Side-chain replacements in a nanobody against a nucleotidyl transferase domain

This site asks a binder to cover two aromatic side chains and patches of aliphatic surface while accommodating the acidic and basic groups between them. The target is a polymerase nucleotidyl transferase domain-containing protein from the Bacteroidota/Chlorobiota group, and the binder is a 125-residue nanobody. All structures and outcomes here are computed predictions, plausible but untested by experiment.

Target sequence: MLLVEIAVDITGKIKDFVSELEKQNLHVEQVFLFGSYAKGTFNEWSDIDIAVVSNDFCGIRLFDKEKMIKAIAAIDFSLSPLPFRPEDFDESNLFVKEILETGIRII

Starting nanobody: QVQLQESGGGLVQPGGSLRLSCAASGFTVSDSGMSWVRQAPGEGREWVSYINIKGDFIYYADSVKGRFTIARDNVKNTLYLLMDSLKSDDTAVYYCARRRVSGGSSESLDAFAVWGQGTQVTVSS

Co-folded model of the target and the binder:
């Protein structure tokens, strides 16, 4: 392992993850990076928090997270996606409002 | 001082069960992704299982799916591996490890830092 700090391409990992989801016929409409990576407060142990918006999600978090497990495993276990249906990804939800205002849109 | 200490290994017959424990000190076990990794005699280390920070994504190597269960007790600051239906192929030293973001794939061993000293599991008839 190199002793220098390795610059990890977080955006590249997120785009590769979306590509993996598309291969599995899960069409991704939007992705927002949020949490510590969006705020610049991350460390090497931090999860990569992303909001994933798709009409292919059913709206039940357990099942929608299951649809993404293979893609996470293929790219990086640190990816921590939250699934949203498009109608649920709007400002009436205060958590989503924070993501829309302070997050970084990747897709 | 960051440390991981595995325990619970031993000698067991095929089909038997064991529970491995990994006590963490110097950090909270839920502050990073955590893994079990094993090393069979004369072989390299093989990733076994992973649990993320939130505990909402859990992964297993194909060789152990349906037989092993990873679990975490944040009160005791301890990671567990519940091992069922043990086979001779499961004989190995089992390590817990702390995972970081890496440039490689999810299963790459270079993404696992902070290792315990290991606990021996021996499955023999």
């Amino acid at each position: 392992m190199l002793l220098v700090e390795i610059a990890v391409d977080i955006t590249g990992k997120i785009k590769d993850f979306v590509s993996e989801l598309e291969k599995q016929n899960l069409h991704v409409e939007q992705v927002f990076l949020f949490g510590s990576y969006a705020k610049g407060t991350f460390n090497e142990w931090s999860d990569i928090d992303i909001a994933v918006v798709s009409n292919d999600f059913c709206g039940i978090r357990l099942f929608d997270k299951e649809k993404m497990i293979k893609a996470i495993a293929a790219i990086d276990f640190s990816l921590s996606p939250l699934p949203f249906r498009p109608e649920d990804f709007d400002e009436s939800n205060l958590f989503v409002k924070e993501i829309l205002e302070t997050g970084i849109r990747i897709i | 001082q960051v440390q991981l200490q595995e325990s619970g290994g031993g000698l067991v017959q095929p089909g038997g069960s064991l529970r491995l424990s990994c006590a963490a000190s110097g950090f909270t076990v839920s502050d990073s992704g955590m893994s079990w990794v094993r090393q069979a005699p004369g072989e390299g280390r093989e990733w076994v299982s992973y649990i993320n920070i939130k505990g909402d994504f859990i992964y297993y190597a194909d060789s152990v799916k349906g037989r092993f269960t990873i679990a975490r007790d944040n009160v005791k600051n301890t990671l567990y591996l519940l091992m069922d239906s043990l086979k001779s192929d499961d004989t190995a030293v089992y390590y817990c490890a702390r995972r970081r973001v890496s440039g490689g794939s999810s299963e790459s061993l270079d993404a696992f830092a902070v290792w315990g000293q290991g606990t021996q599991v021996t499955v023999s008839s």

Residues are numbered sequentially along each chain, not by an antibody scheme. Initially, target W45 is surrounded by binder S32, R98, R100 and A113, and target F77 by binder W47, Y50, Y59, R99, S106 and E107. Binder K54, D56 and R99 form salt bridges with target D49, K65 and D76, respectively. Each trial modifies the best design so far, called the template, and is compared with it.

1. K54L and F57M in CDR2, with R99W in CDR3, make predicted engagement of the target wane. In the template, K54 and R99 pair with target D49 and D76, while F57 rests against target K65, I72 and P81. The variant has no reliable pose, so its contacts are unknown. Removing two positive charges that face carboxylates is a plausible cost, though the three replacements cannot be separated. The template stays.

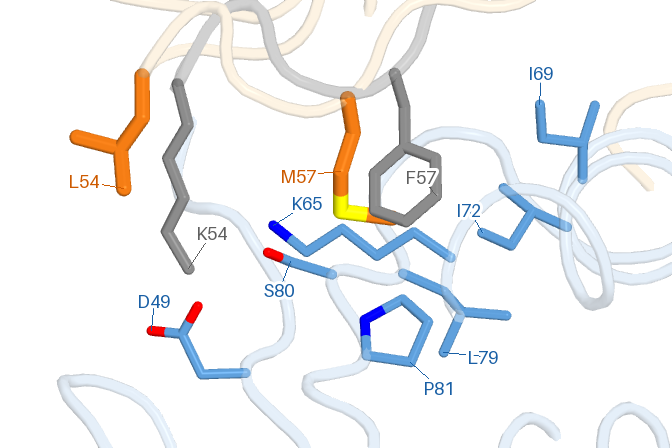
Binder F57M and K54L are shown near target D49, K65, I72 and P81, with old side chains gray, new ones orange and target residues blue. Each close-up shows one of several predicted models, with close polar atoms joined by dashes; the text counts only contacts that most of the models share.

2. I'd call I53R with Y59T, both in CDR2, neutral for predicted binding. R53 keeps the isoleucine's contact with target D47 but not S46. The short T59 touches target F77 without reaching I69 and I72, and binder F57 loses target K65 and P81. A new hydrogen bond from the backbone of binder S102 to target D76 may offset these losses. Neither replacement is kept.

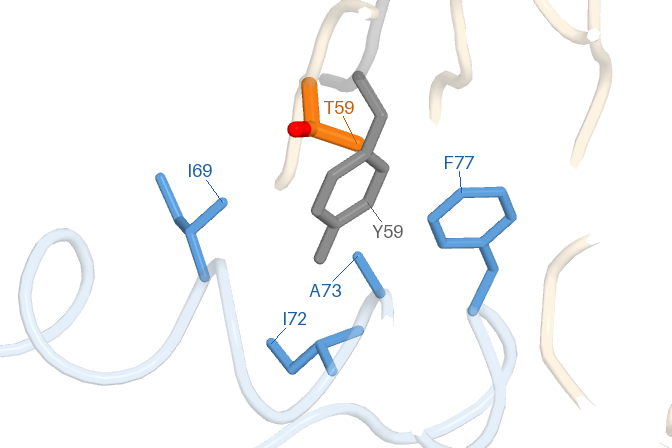
Binder Y59T is shown beside target I69, I72, A73 and F77.

3. With Y50F in CDR2 and V101M and D110E in CDR3, the binder is predicted to hold the target more tightly. M101 retains valine's contacts with target V8 and I48 and its backbone hydrogen bond to E44, and extends to I10 and K13. F50 meets target F77 as tyrosine does, and position 110 has no stable contact in either form. Fuller packing by the longer side chain at 101 is the likeliest explanation, although it is not isolated. All three replacements enter the template.

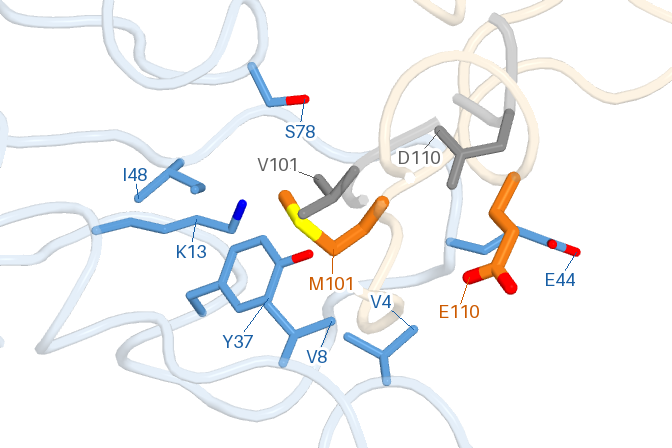
Binder V101M and D110E are shown with target V8, K13, E44 and I48.

4. When F50Y and R99K are introduced into the template, modelled binding improves. The restored Y50 still lies against target F77. K99 keeps the salt bridge to target D76 and the contact with F77, and adds a hydrogen bond to S78 that the template's arginine lacks. Binder M101 gains packing against target E44 as binder R100 loses it, and binder Y59 loses target A73. Lysine's compact charged tip may fit better between D76 and S78, but the restored hydroxyl could also contribute. Both replacements are carried forward.

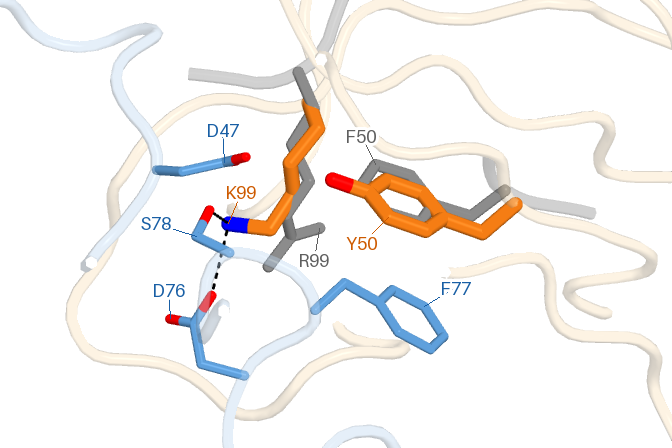
Binder R99K and F50Y are shown near target D47, D76, F77 and S78.

5. Following K99R, M101V and A113G, all in CDR3, the modelled complex shows impaired binding. R99 holds target D76 and F77 but loses the S78 hydrogen bond. V101 gives up packing against target I10, K13 and E44, and G113, lacking alanine's methyl group, only grazes target W45. Each replacement thins the interface, so the cost may be shared. The template is unchanged.

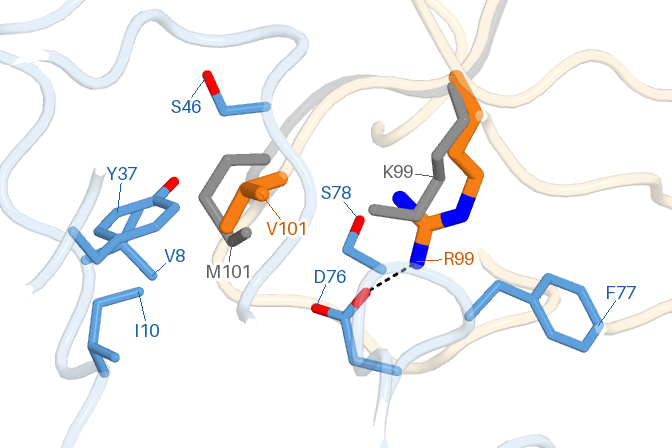
Binder M101V and K99R are shown with target V8, I10, D76, F77 and S78.

6. Y59F with M101L intensifies predicted engagement of the target. F59 keeps target I69, I72 and F77 and adds A73, a nonpolar patch that should suit a ring without a hydroxyl. L101 trades target I10 and K13 for F42, while keeping V8, E44, I48 and the backbone hydrogen bond. Its branched side chain may fill this space with less flexibility to lose than methionine. The pair becomes part of the template.

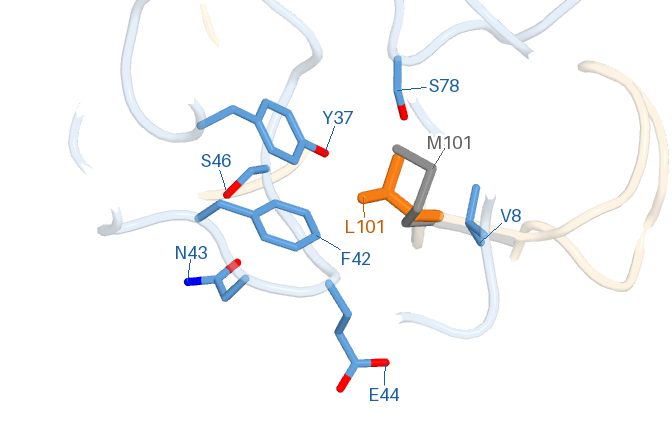
Binder M101L is shown among target V8, Y37, F42 and E44.

7. I'd call S102N with F112I, both in CDR3, a heavy loser for predicted binding. N102 preserves the backbone hydrogen bond to target K13. I112, however, loses the phenylalanine's contact with target F77, and binder K99 loses its hold on target D76, F77 and S78. The ring at 112 may both cover F77 and brace the loop that presents K99, though an effect of N102 cannot be excluded. Both are discarded.

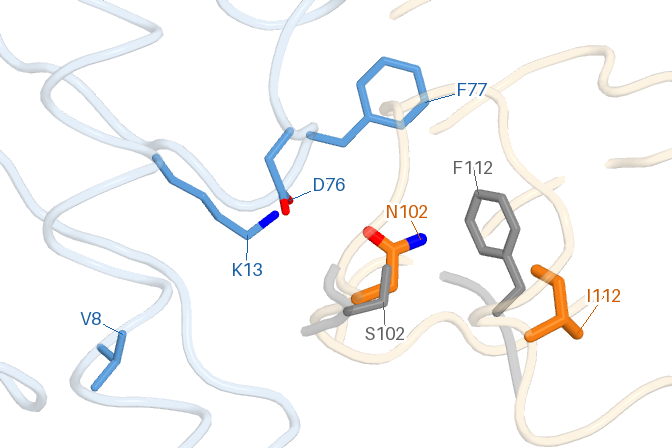
Binder S102N and F112I are shown with target V8, K13, D76 and F77.

8. With F59Y, L101V and S106P, the binder appears in the model to bind far less tightly. The template's S106 hydrogen-bonds to the target backbone at I72, A73, D76 and F77, and its own backbone pairs with I75. Proline has neither a hydroxyl nor an amide hydrogen, and retains only packing against F77. V101 loses target V8 and F42 while gaining a backbone hydrogen bond to K13, and binder F112 leaves target F77. Y59 keeps the same neighbours. The lost serine network probably matters, but is not tested alone. The template stays.

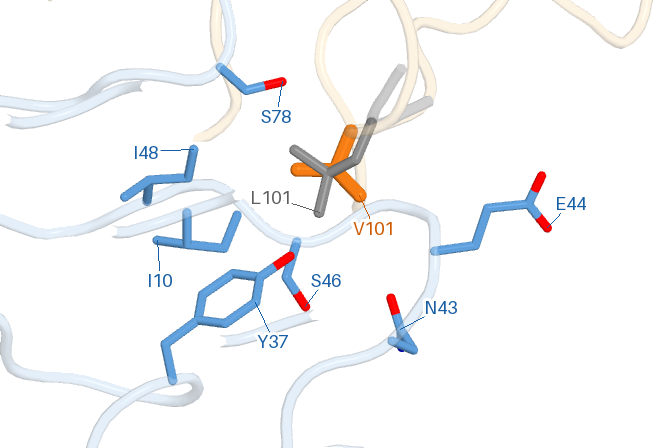
Binder L101V is shown near target I10, Y37, E44 and I48.

9. When K99R and L101P enter the template, predicted binding is greatly weakened. The binder sits differently: R99 leaves target D76, F77 and S78 for D47 and the backbone of W45. P101 touches target E44 and W45 but loses V8, F42, I48 and the backbone hydrogen bond to E44. Since arginine reaches D76 in earlier designs, proline's rigid backbone and missing amide hydrogen are the likelier cause. Neither is retained.

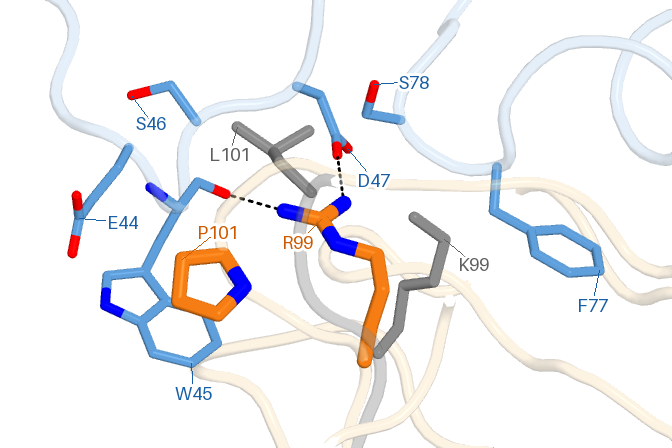
Binder L101P and K99R are shown near target E44, W45, D47 and F77, with the old binder laid onto the new pose.

10. Following R98Y and R100L in CDR3, computed binding is severely impaired. Both template arginines lie against target W45, and the variant cannot be placed on the target with confidence. Arginine offers an indole ring both a long aliphatic stem and a positive charge, and the nearby target E44 is acidic. Losing that combination, or altering the loop's shape, could explain the result. The arginines stay.

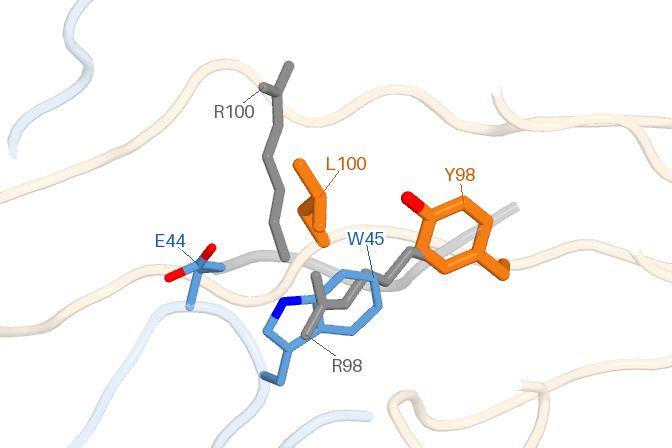
Binder R100L and R98Y are shown beside target E44 and W45.

11. K54I with S106D makes predicted engagement fall sharply. I54 loses the salt bridge to target D49 and only brushes D47 and S80. D106 keeps a hydrogen bond to the backbone of target F77, but loses the rest of serine's network and brings a negative charge close to D76. Binder F112 also loses target F77. Charge repulsion, a missing hydroxyl donor and a broken ion pair probably add up. The template is unchanged.

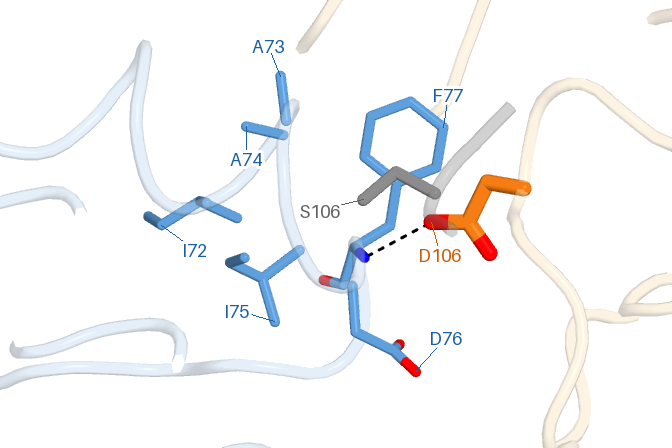
Binder S106D is shown against the target stretch from I72 to F77.

12. I'd call R100G with G103K, both in CDR3, neutral for modelled binding. G100 only skims target W45, and K103 finds no lasting partner where glycine lightly touches target V8 and K13. Binder L101 loses target F42, I48 and its backbone bond to E44. Meanwhile, binder E107 gains backbone hydrogen bonds to target A74 and I75, although its charge approaches D76. The loop seems to exchange one set of contacts for another. Neither replacement is adopted.

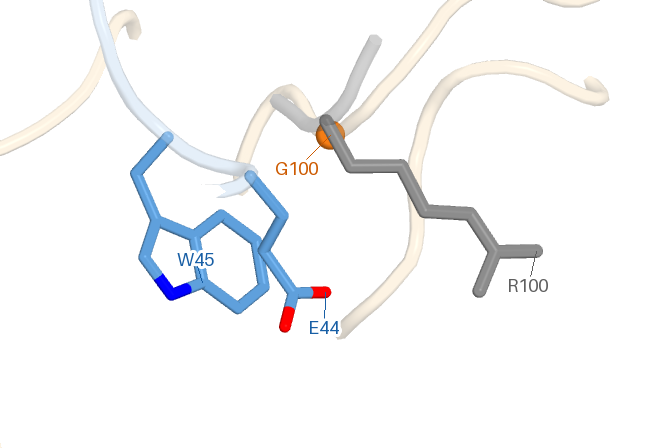
Binder R100G is shown beside target E44 and W45.

13. With N52R in CDR2 and R98Y in CDR3, the binder is expected to bind much less tightly. In the template, N52 makes only glancing contact with target D47 and S80, and R98 lies against target W45. The variant has no trustworthy pose to explain the loss, though arginine may be too bulky at 52. R98Y is shared with trial 10, which casts suspicion on it without isolating it. The template stays.

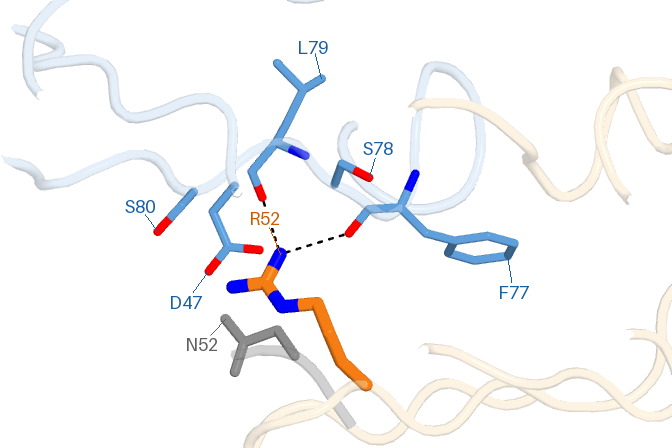
Binder N52R is shown near target D47, F77, S78 and S80.

14. When F59Y and the CDR3 replacement S105P are introduced, predicted binding is weakened. Y59 keeps target I69, A73 and F77 but loses I72. Position 105 is peripheral, with serine brushing target A74 and I75, and proline only I75. The hydroxyl may fit the nonpolar patch less well, or proline may constrain the loop next to binder S106. Both are dropped.

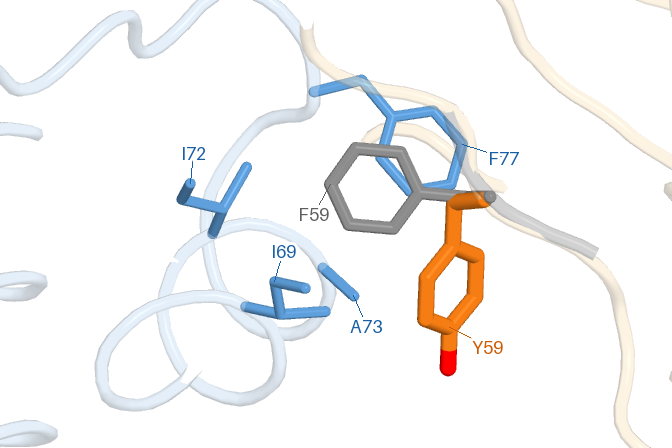
Binder F59Y is shown against target I69, I72, A73 and F77.

15. Following K99N and L101Q, the complex shows much poorer predicted binding. No dependable pose emerges. Asparagine is short and neutral, so it cannot reproduce lysine's salt bridge to target D76. Glutamine puts a polar amide where leucine meets target V8, F42 and I48. Either mismatch could be responsible, and the template is kept.

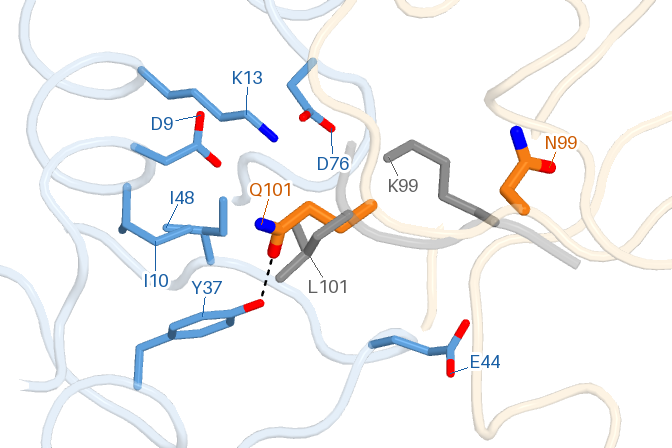
Binder L101Q and K99N are shown with target K13, E44, I48 and D76.

16. Y50A in CDR2 with G104Y in CDR3 makes modelled engagement wane steeply. In the template, Y50 rests on target F77 and the G104 backbone hydrogen-bonds to target K13; the variant's placement is too uncertain to read. Alanine may leave a gap beside F77, while tyrosine at 104 may crowd the loop or disfavor a conformation open to glycine. Neither is carried forward.

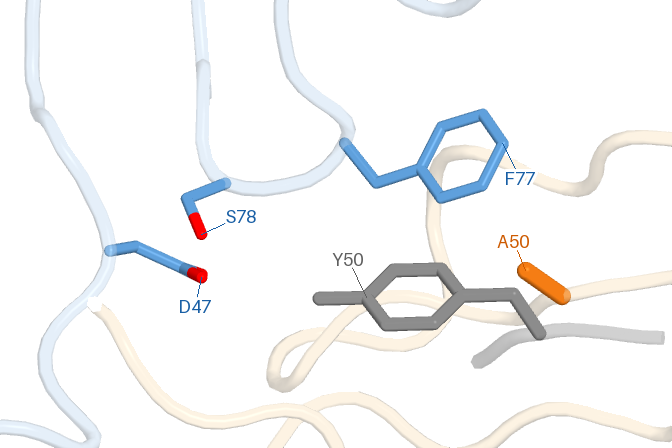
Binder Y50A is shown near target D47, F77 and S78.

The best design overall is the template from trial 6, which differs from the start by Y59F, R99K, V101L and D110E. It is predicted to bind far better than the starting nanobody, and its interface is modelled with confidence.

Final nanobody: QVQLQESGGGLVQPGGSLRLSCAASGFTVSDSGMSWVRQAPGEGREWVSYINIKGDFIFYADSVKGRFTIARDNVKNTLYLLMDSLKSDDTAVYYCARKRLSGGSSESLEAFAVWGQGTQVTVSS

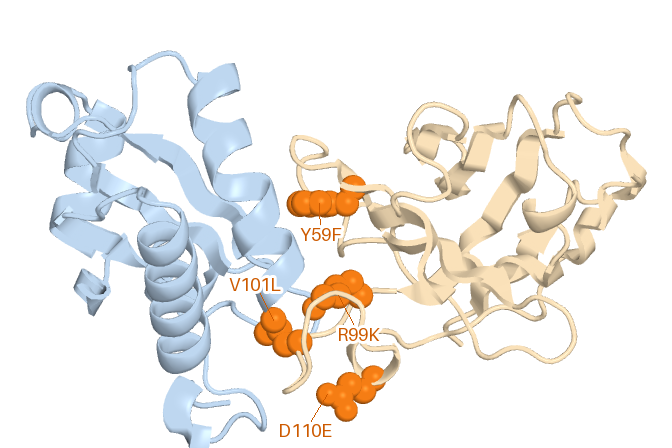
The final complex is shown with the target pale blue, the binder pale orange and the side chains that differ from the start as orange spheres.

The predictions favor a binder that encloses both target aromatics: F77 with binder W47, Y50, F59 and F112, and W45 with binder S32, R98, R100, A113 and V114. Of these, R100 can be lost when the loop finds compensating contacts. They favor phenylalanine at binder 59 against target I69, I72 and A73, and a sizeable nonpolar residue such as leucine at binder 101, with its backbone free to bond to target E44. The preferred polar contacts are binder K99 with target D76 and S78, binder K54 and D56 with target D49 and K65, and the small hydroxyl of binder S106 with the target backbone. Binder E110 has no evident role at the interface.

Because every trial combines replacements, the cautions for individual binder positions are inferences. The predictions argue against removing the positive charge at 54, 98 or 99, removing the ring at 50 or 112, putting proline or a polar amide at 101, and putting proline or a carboxylate at 106.